User: The target is bacterial catechol 2,3-dioxygenase: MILSHVSVGVGDVAAAVKFYDAVLATLSITRSHYEENVTASYGEALEFWVGTPCEGRPTAGNGVHVAFEAPDRKAVDEFYREALELGGRCAGKPGLRPEYSDSYYAAFVFDLDGNKIEAVAT

The starting minibinder is: GESLREKRRRVIRAIERVHRENIGKNYRRMFINIFRAEDEEGREAYSFVVLIRKLDGKFEVYSFFLTEDNLEEQLRKVEEFGKKVQ

Expert: All structures and outcomes here are computed predictions, not measurements.

User: With binder mutations F to I at position 31, R to E at 36, S to R at 47 and V to I at 61, does the mutant bind less or more avidly?

Expert: Far less avidly, by prediction. No reliable pose emerges. In the parent, binder R36 hydrogen-bonds to the backbone of target T52, P53 and G56. Glutamate might be repelled by nearby target E55, but no mutation is isolated.

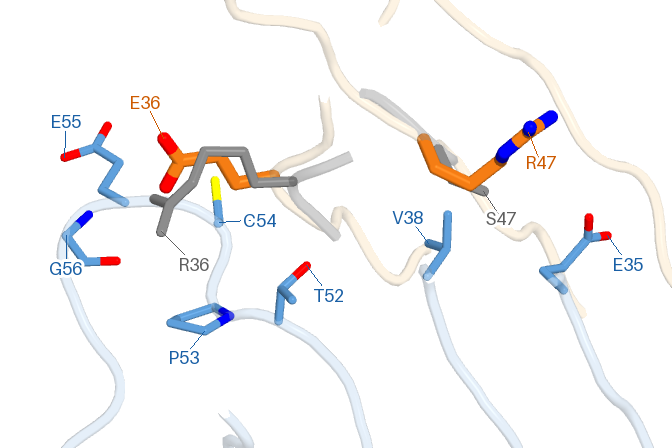
R to E at 36 and S to R at 47 near target E35, T52 and E55, with old side chains gray, new ones orange and target residues blue. These views use one predicted model apiece and draw its polar contacts as dashes; a bond that most other predictions lack is treated as absent in the text.

User: Do F to Y at position 35 and L to G at 51 strengthen binding?

Expert: Yes, predicted binding strengthens greatly, and this becomes the parent. Binder Y35 still lies against target T39 and G51 and adds a hydrogen bond to S7. Glycine nearly abandons target L46, while binder F31 gains target L46 and W49, and binder V61 also reaches L46. The hydroxyl, the repacking or both may help.

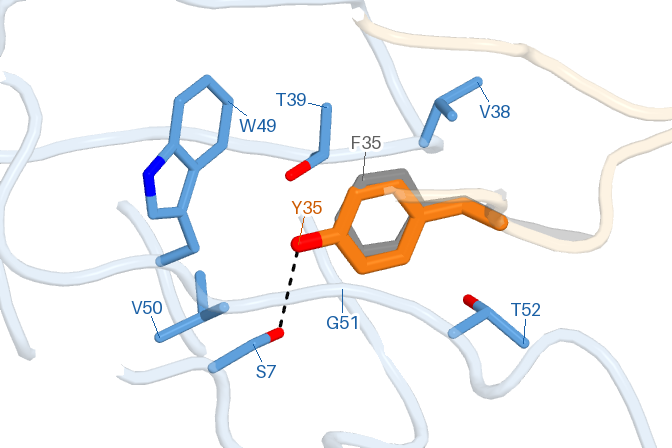
F to Y at 35, with target S7, T39 and G51.

User: Are H to N at position 19, I to A at 23, Y to F at 46 and R to E at 53 expected to increase affinity?

Expert: Yes, an increase is expected, and all four carry forward. Binder position 46 rests against target C54 with or without its hydroxyl, and the others make no lasting contact, leaving the gain unexplained.

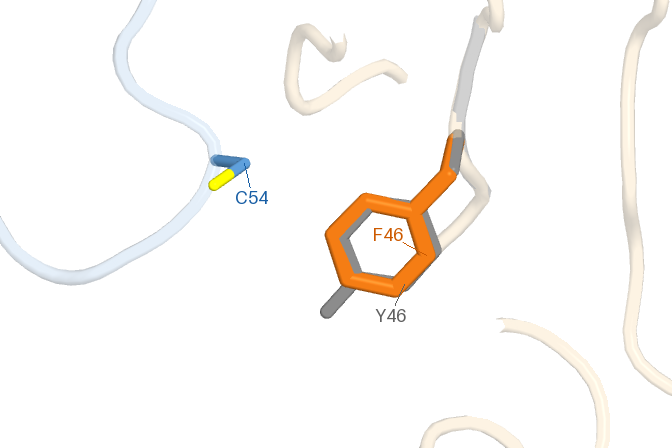
Y to F at 46, beside target C54.

User: True or false: L to K at position 55 would boost affinity.

Expert: False; predicted affinity stays level, so the parent stays. Neither side chain in this binder loop engages the target.

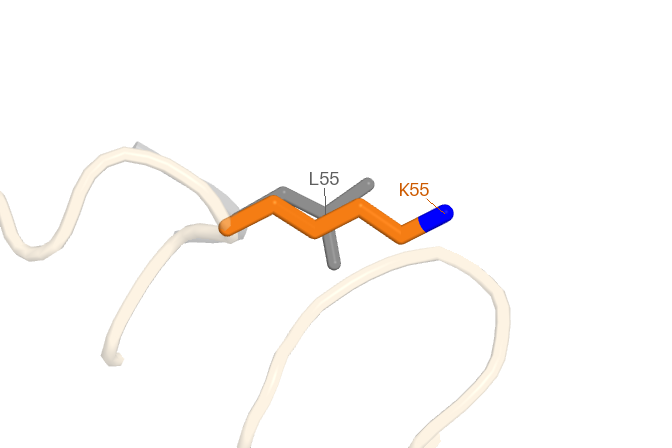
L to K at binder position 55.

User: Would F to T at position 31, S to Y at 47, V to I at 61 and S to N at 63 disrupt binding?

Expert: Yes, modelled binding weakens. Binder position 31 loses target L46 and W49, and both serine hydrogen bonds to target E35 disappear. Binder Y47 bonds to target H33 and touches E35, V38 and T39, apparently without compensating.

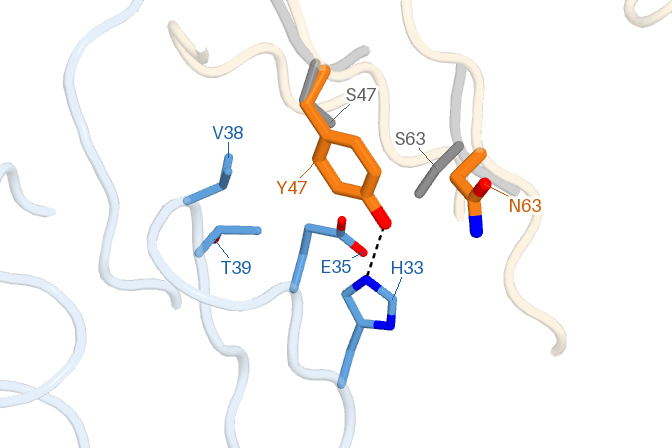
S to Y at 47 and S to N at 63, near target H33 and E35.

User: With R to Q at position 8, I to M at 34, V to A at 61 and S to L at 63, is binding less or more avid?

Expert: Less avid, by prediction. Binder Q8 loses the salt bridge to target E55, binder A61 falls short of target L46, and binder L63 touches target E35 but cannot hydrogen-bond to it. Binder M34 retains target C54. Any of the losses could contribute.

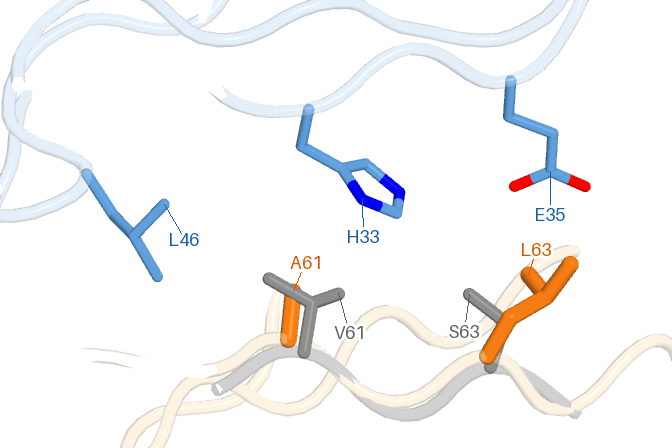
V to A at 61 and S to L at 63, with target H33, E35 and L46.

User: Does V to I at position 85 strengthen binding?

Expert: No, predicted binding stays about the same. This binder helix position makes no stable target contact. Binder R8 gains a hydrogen bond to the backbone of target C54, without evident benefit.

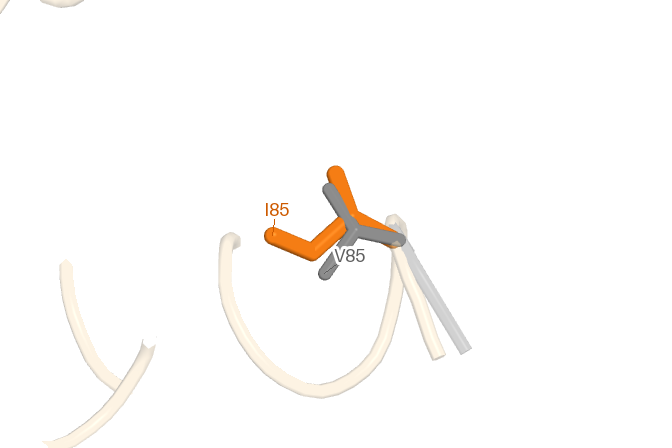
V to I at binder position 85.

User: Is E to K at position 41 expected to increase affinity?

Expert: No; little change is expected. This binder loop residue has no regular partner on the target, which probably explains why reversing its charge is tolerated.

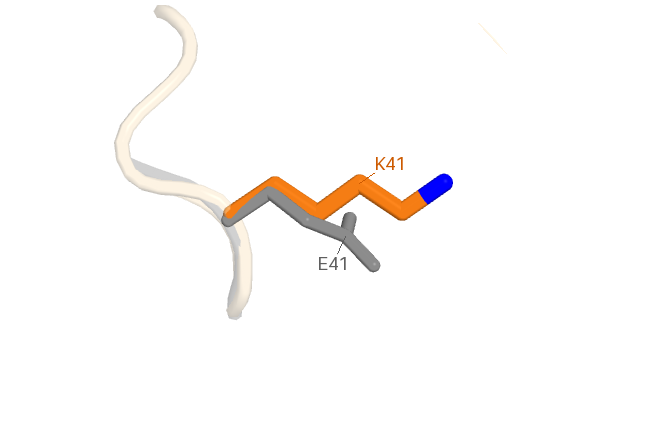
E to K at binder position 41.

User: True or false: N to D at position 33 would boost affinity.

Expert: False; computed affinity stays level. The similarly shaped aspartate keeps the hydrogen bond to target H5. Elsewhere, binder V61 gains target W49 and binder Y35 loses target V38.

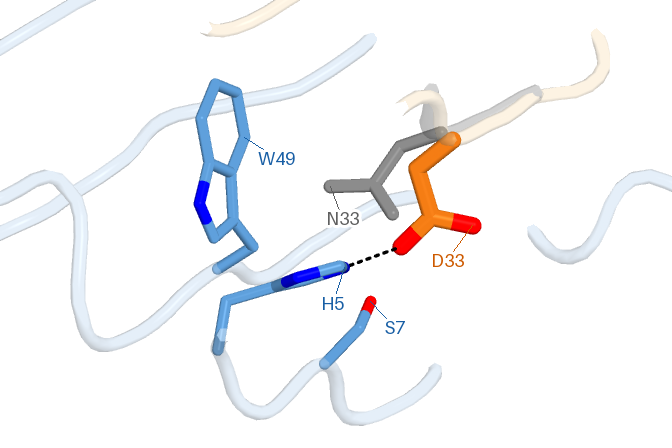
N to D at 33, near target H5, S7 and W49.

User: Would R to Y at position 5, R to A at 8, G to S at 24 and Y to F at 35 disrupt binding?

Expert: Yes, predicted binding is severely disrupted. Both helix salt bridges to target E55 vanish. Binder F35 still packs but lacks the hydroxyl that bonds to target S7, while position 24 stays off the interface. The polar losses probably matter, though their shares cannot be separated.

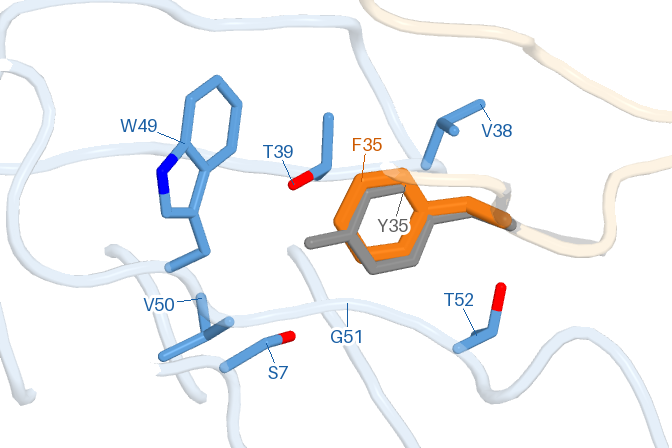
Y to F at 35, with target S7, V38 and W49.

User: Does the mutant with F to V at position 31 bind less or more avidly than the parent?

Expert: Less avidly, by prediction. Binder F31 spans target H5, L46 and W49, whereas valine reaches only H5. This lone mutation suggests that covering the hydrophobic patch matters.

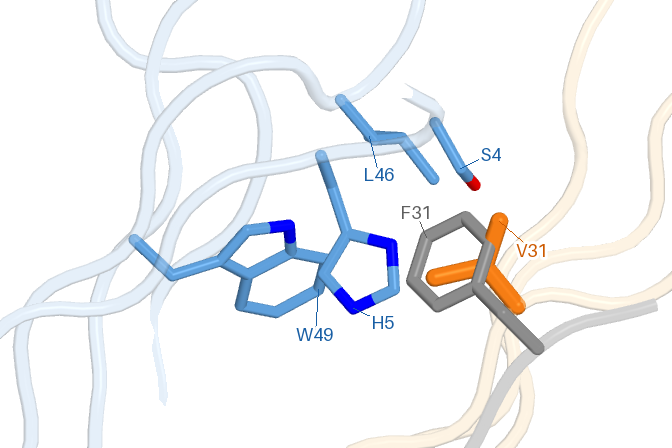
F to V at 31, facing target H5, L46 and W49.

User: Does R to K at position 29 strengthen binding?

Expert: No, modelled binding barely changes. Lysine drops the arginine's hydrogen bond to target S4, so that bond seems dispensable.

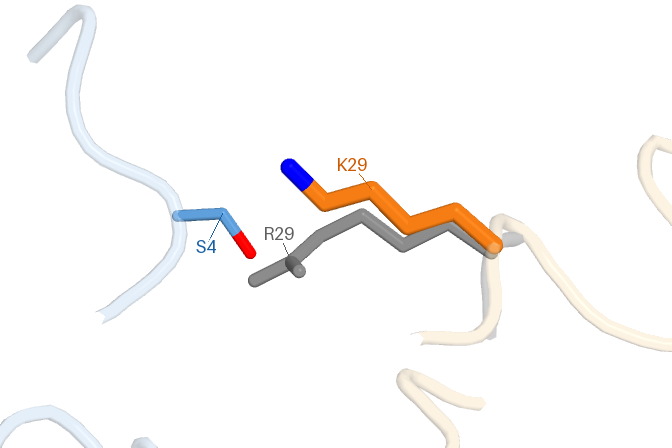
R to K at 29, beside target S4.

User: Is F to L at position 48 expected to increase affinity?

Expert: Yes, an increase is expected, and this mutant becomes the parent. Neither residue consistently touches the target, but binder R36 gains a salt bridge to target E55. The effect may be indirect, through how the binder's strands settle.

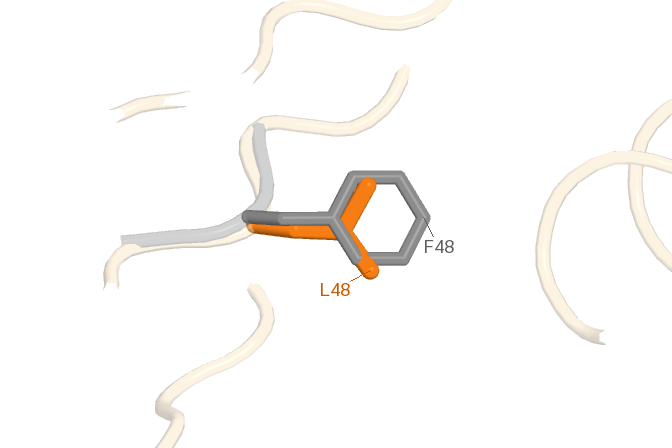
F to L at binder position 48.

User: True or false: V to I at position 49 would boost affinity.

Expert: False; predicted affinity stays level, and valine remains. The larger isoleucine keeps target W49 and adds E35 and T39. Meanwhile binder R36 trades its salt bridge with target E55 for a hydrogen bond to the G56 backbone, so the changes may cancel.

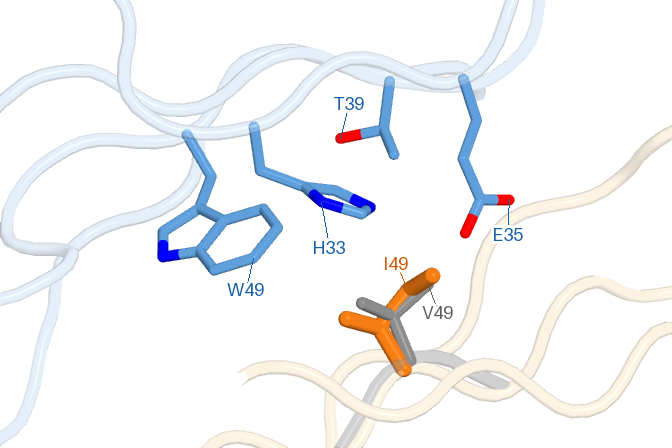
V to I at 49, among target E35, T39 and W49.

User: Would F to T at position 31 disrupt binding?

Expert: Yes, computed binding weakens. Small, polar threonine keeps target H5 but loses L46 and W49, just as valine does. The salt bridge from binder R36 to target E55 also goes.

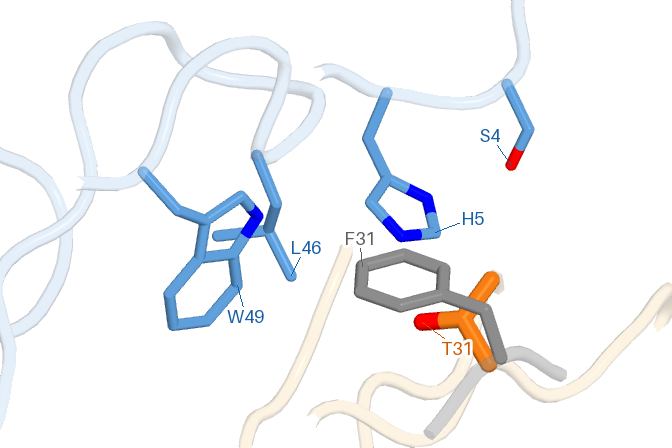
F to T at 31, facing target H5, L46 and W49.

User: With F to W at position 31, F to L at 46, F to L at 59 and E to A at 60, is binding less or more avid?

Expert: Far less avid, by prediction. Binder W31 misses target W49 despite its size, binder Y35 loses target V38, and binder R36 loses a hydrogen bond to target T52 and its E55 salt bridge. The leucines keep their predecessors' partners, and binder E60 only grazes target L46 to begin with. Tryptophan may fit poorly, but it cannot be singled out.

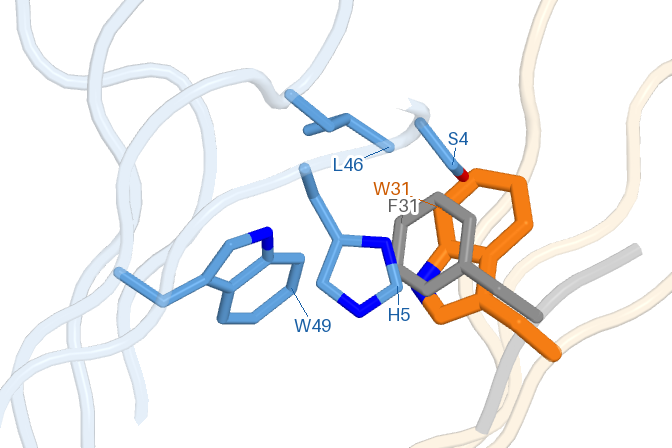
F to W at 31, with target H5, L46 and W49.

User: Does R to H at position 29 strengthen binding?

Expert: No, predicted binding stays about the same. Histidine gives up the hydrogen bond to target S4 and is mostly uncharged, suggesting that positive charge matters little here too.

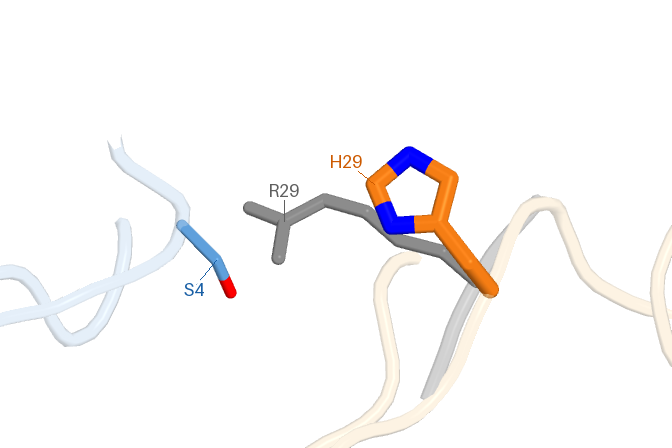
R to H at 29, beside target S4.

User: Is R to K at position 29 expected to increase affinity now that the parent carries L48?

Expert: No; again little change is expected. The bond to target S4 disappears at no apparent cost, and the parent stays.

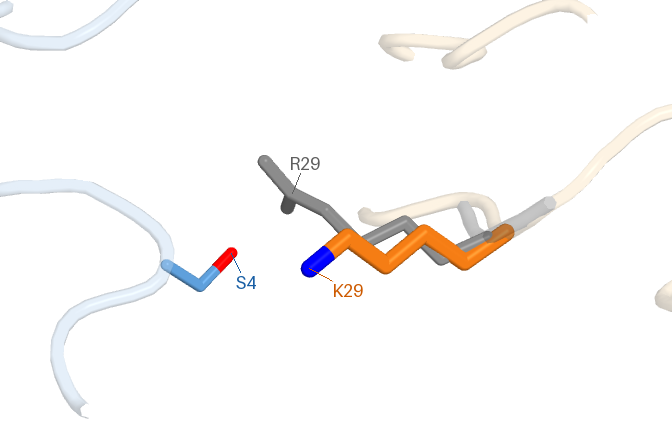
R to K at 29, near target S4.

User: Which design is best overall?

Expert: The parent carrying N19, A23, Y35, F46, L48, G51 and E53, predicted to bind far better than the start: GESLREKRRRVIRAIERVNRENAGKNYRRMFINIYRAEDEEGREAFSLVVGIEKLDGKFEVYSFFLTEDNLEEQLRKVEEFGKKVQ

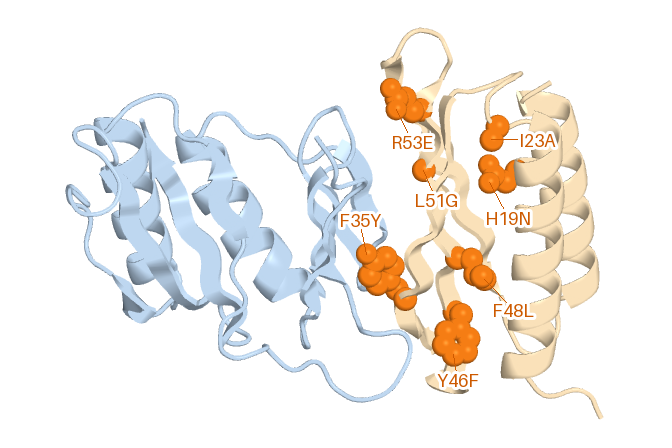
The final complex, with the target pale blue, the binder pale orange and mutated side chains as orange spheres.

User: What does this target want from a binder?

Expert: The predictions favor a binder strand that pairs with the backbone of target T52 through position 36 and presents two aromatic rings. Phenylalanine at 31 covers target H5, L46 and W49. Tyrosine at 35 packs while bonding to target S7, although its gain comes jointly with glycine at 51. Leucine at 48 seems to help indirectly.

Around these, the favored design places hydrophobic binder residues 34 and 46 against target C54, 49 against target W49, and 59 and 61 against target L46. Binder arginines 5, 8 and 36 meet target E55, and binder serines 47 and 63 bond to target E35, though these polar residues are only mutated in combinations.

The predictions argue against small side chains at binder position 31 and against combinations that strip the polar partners from target E55, E35 or S7. Binder positions 29, 33, 41, 49, 55 and 85 tolerate the substitutions tried, without gain.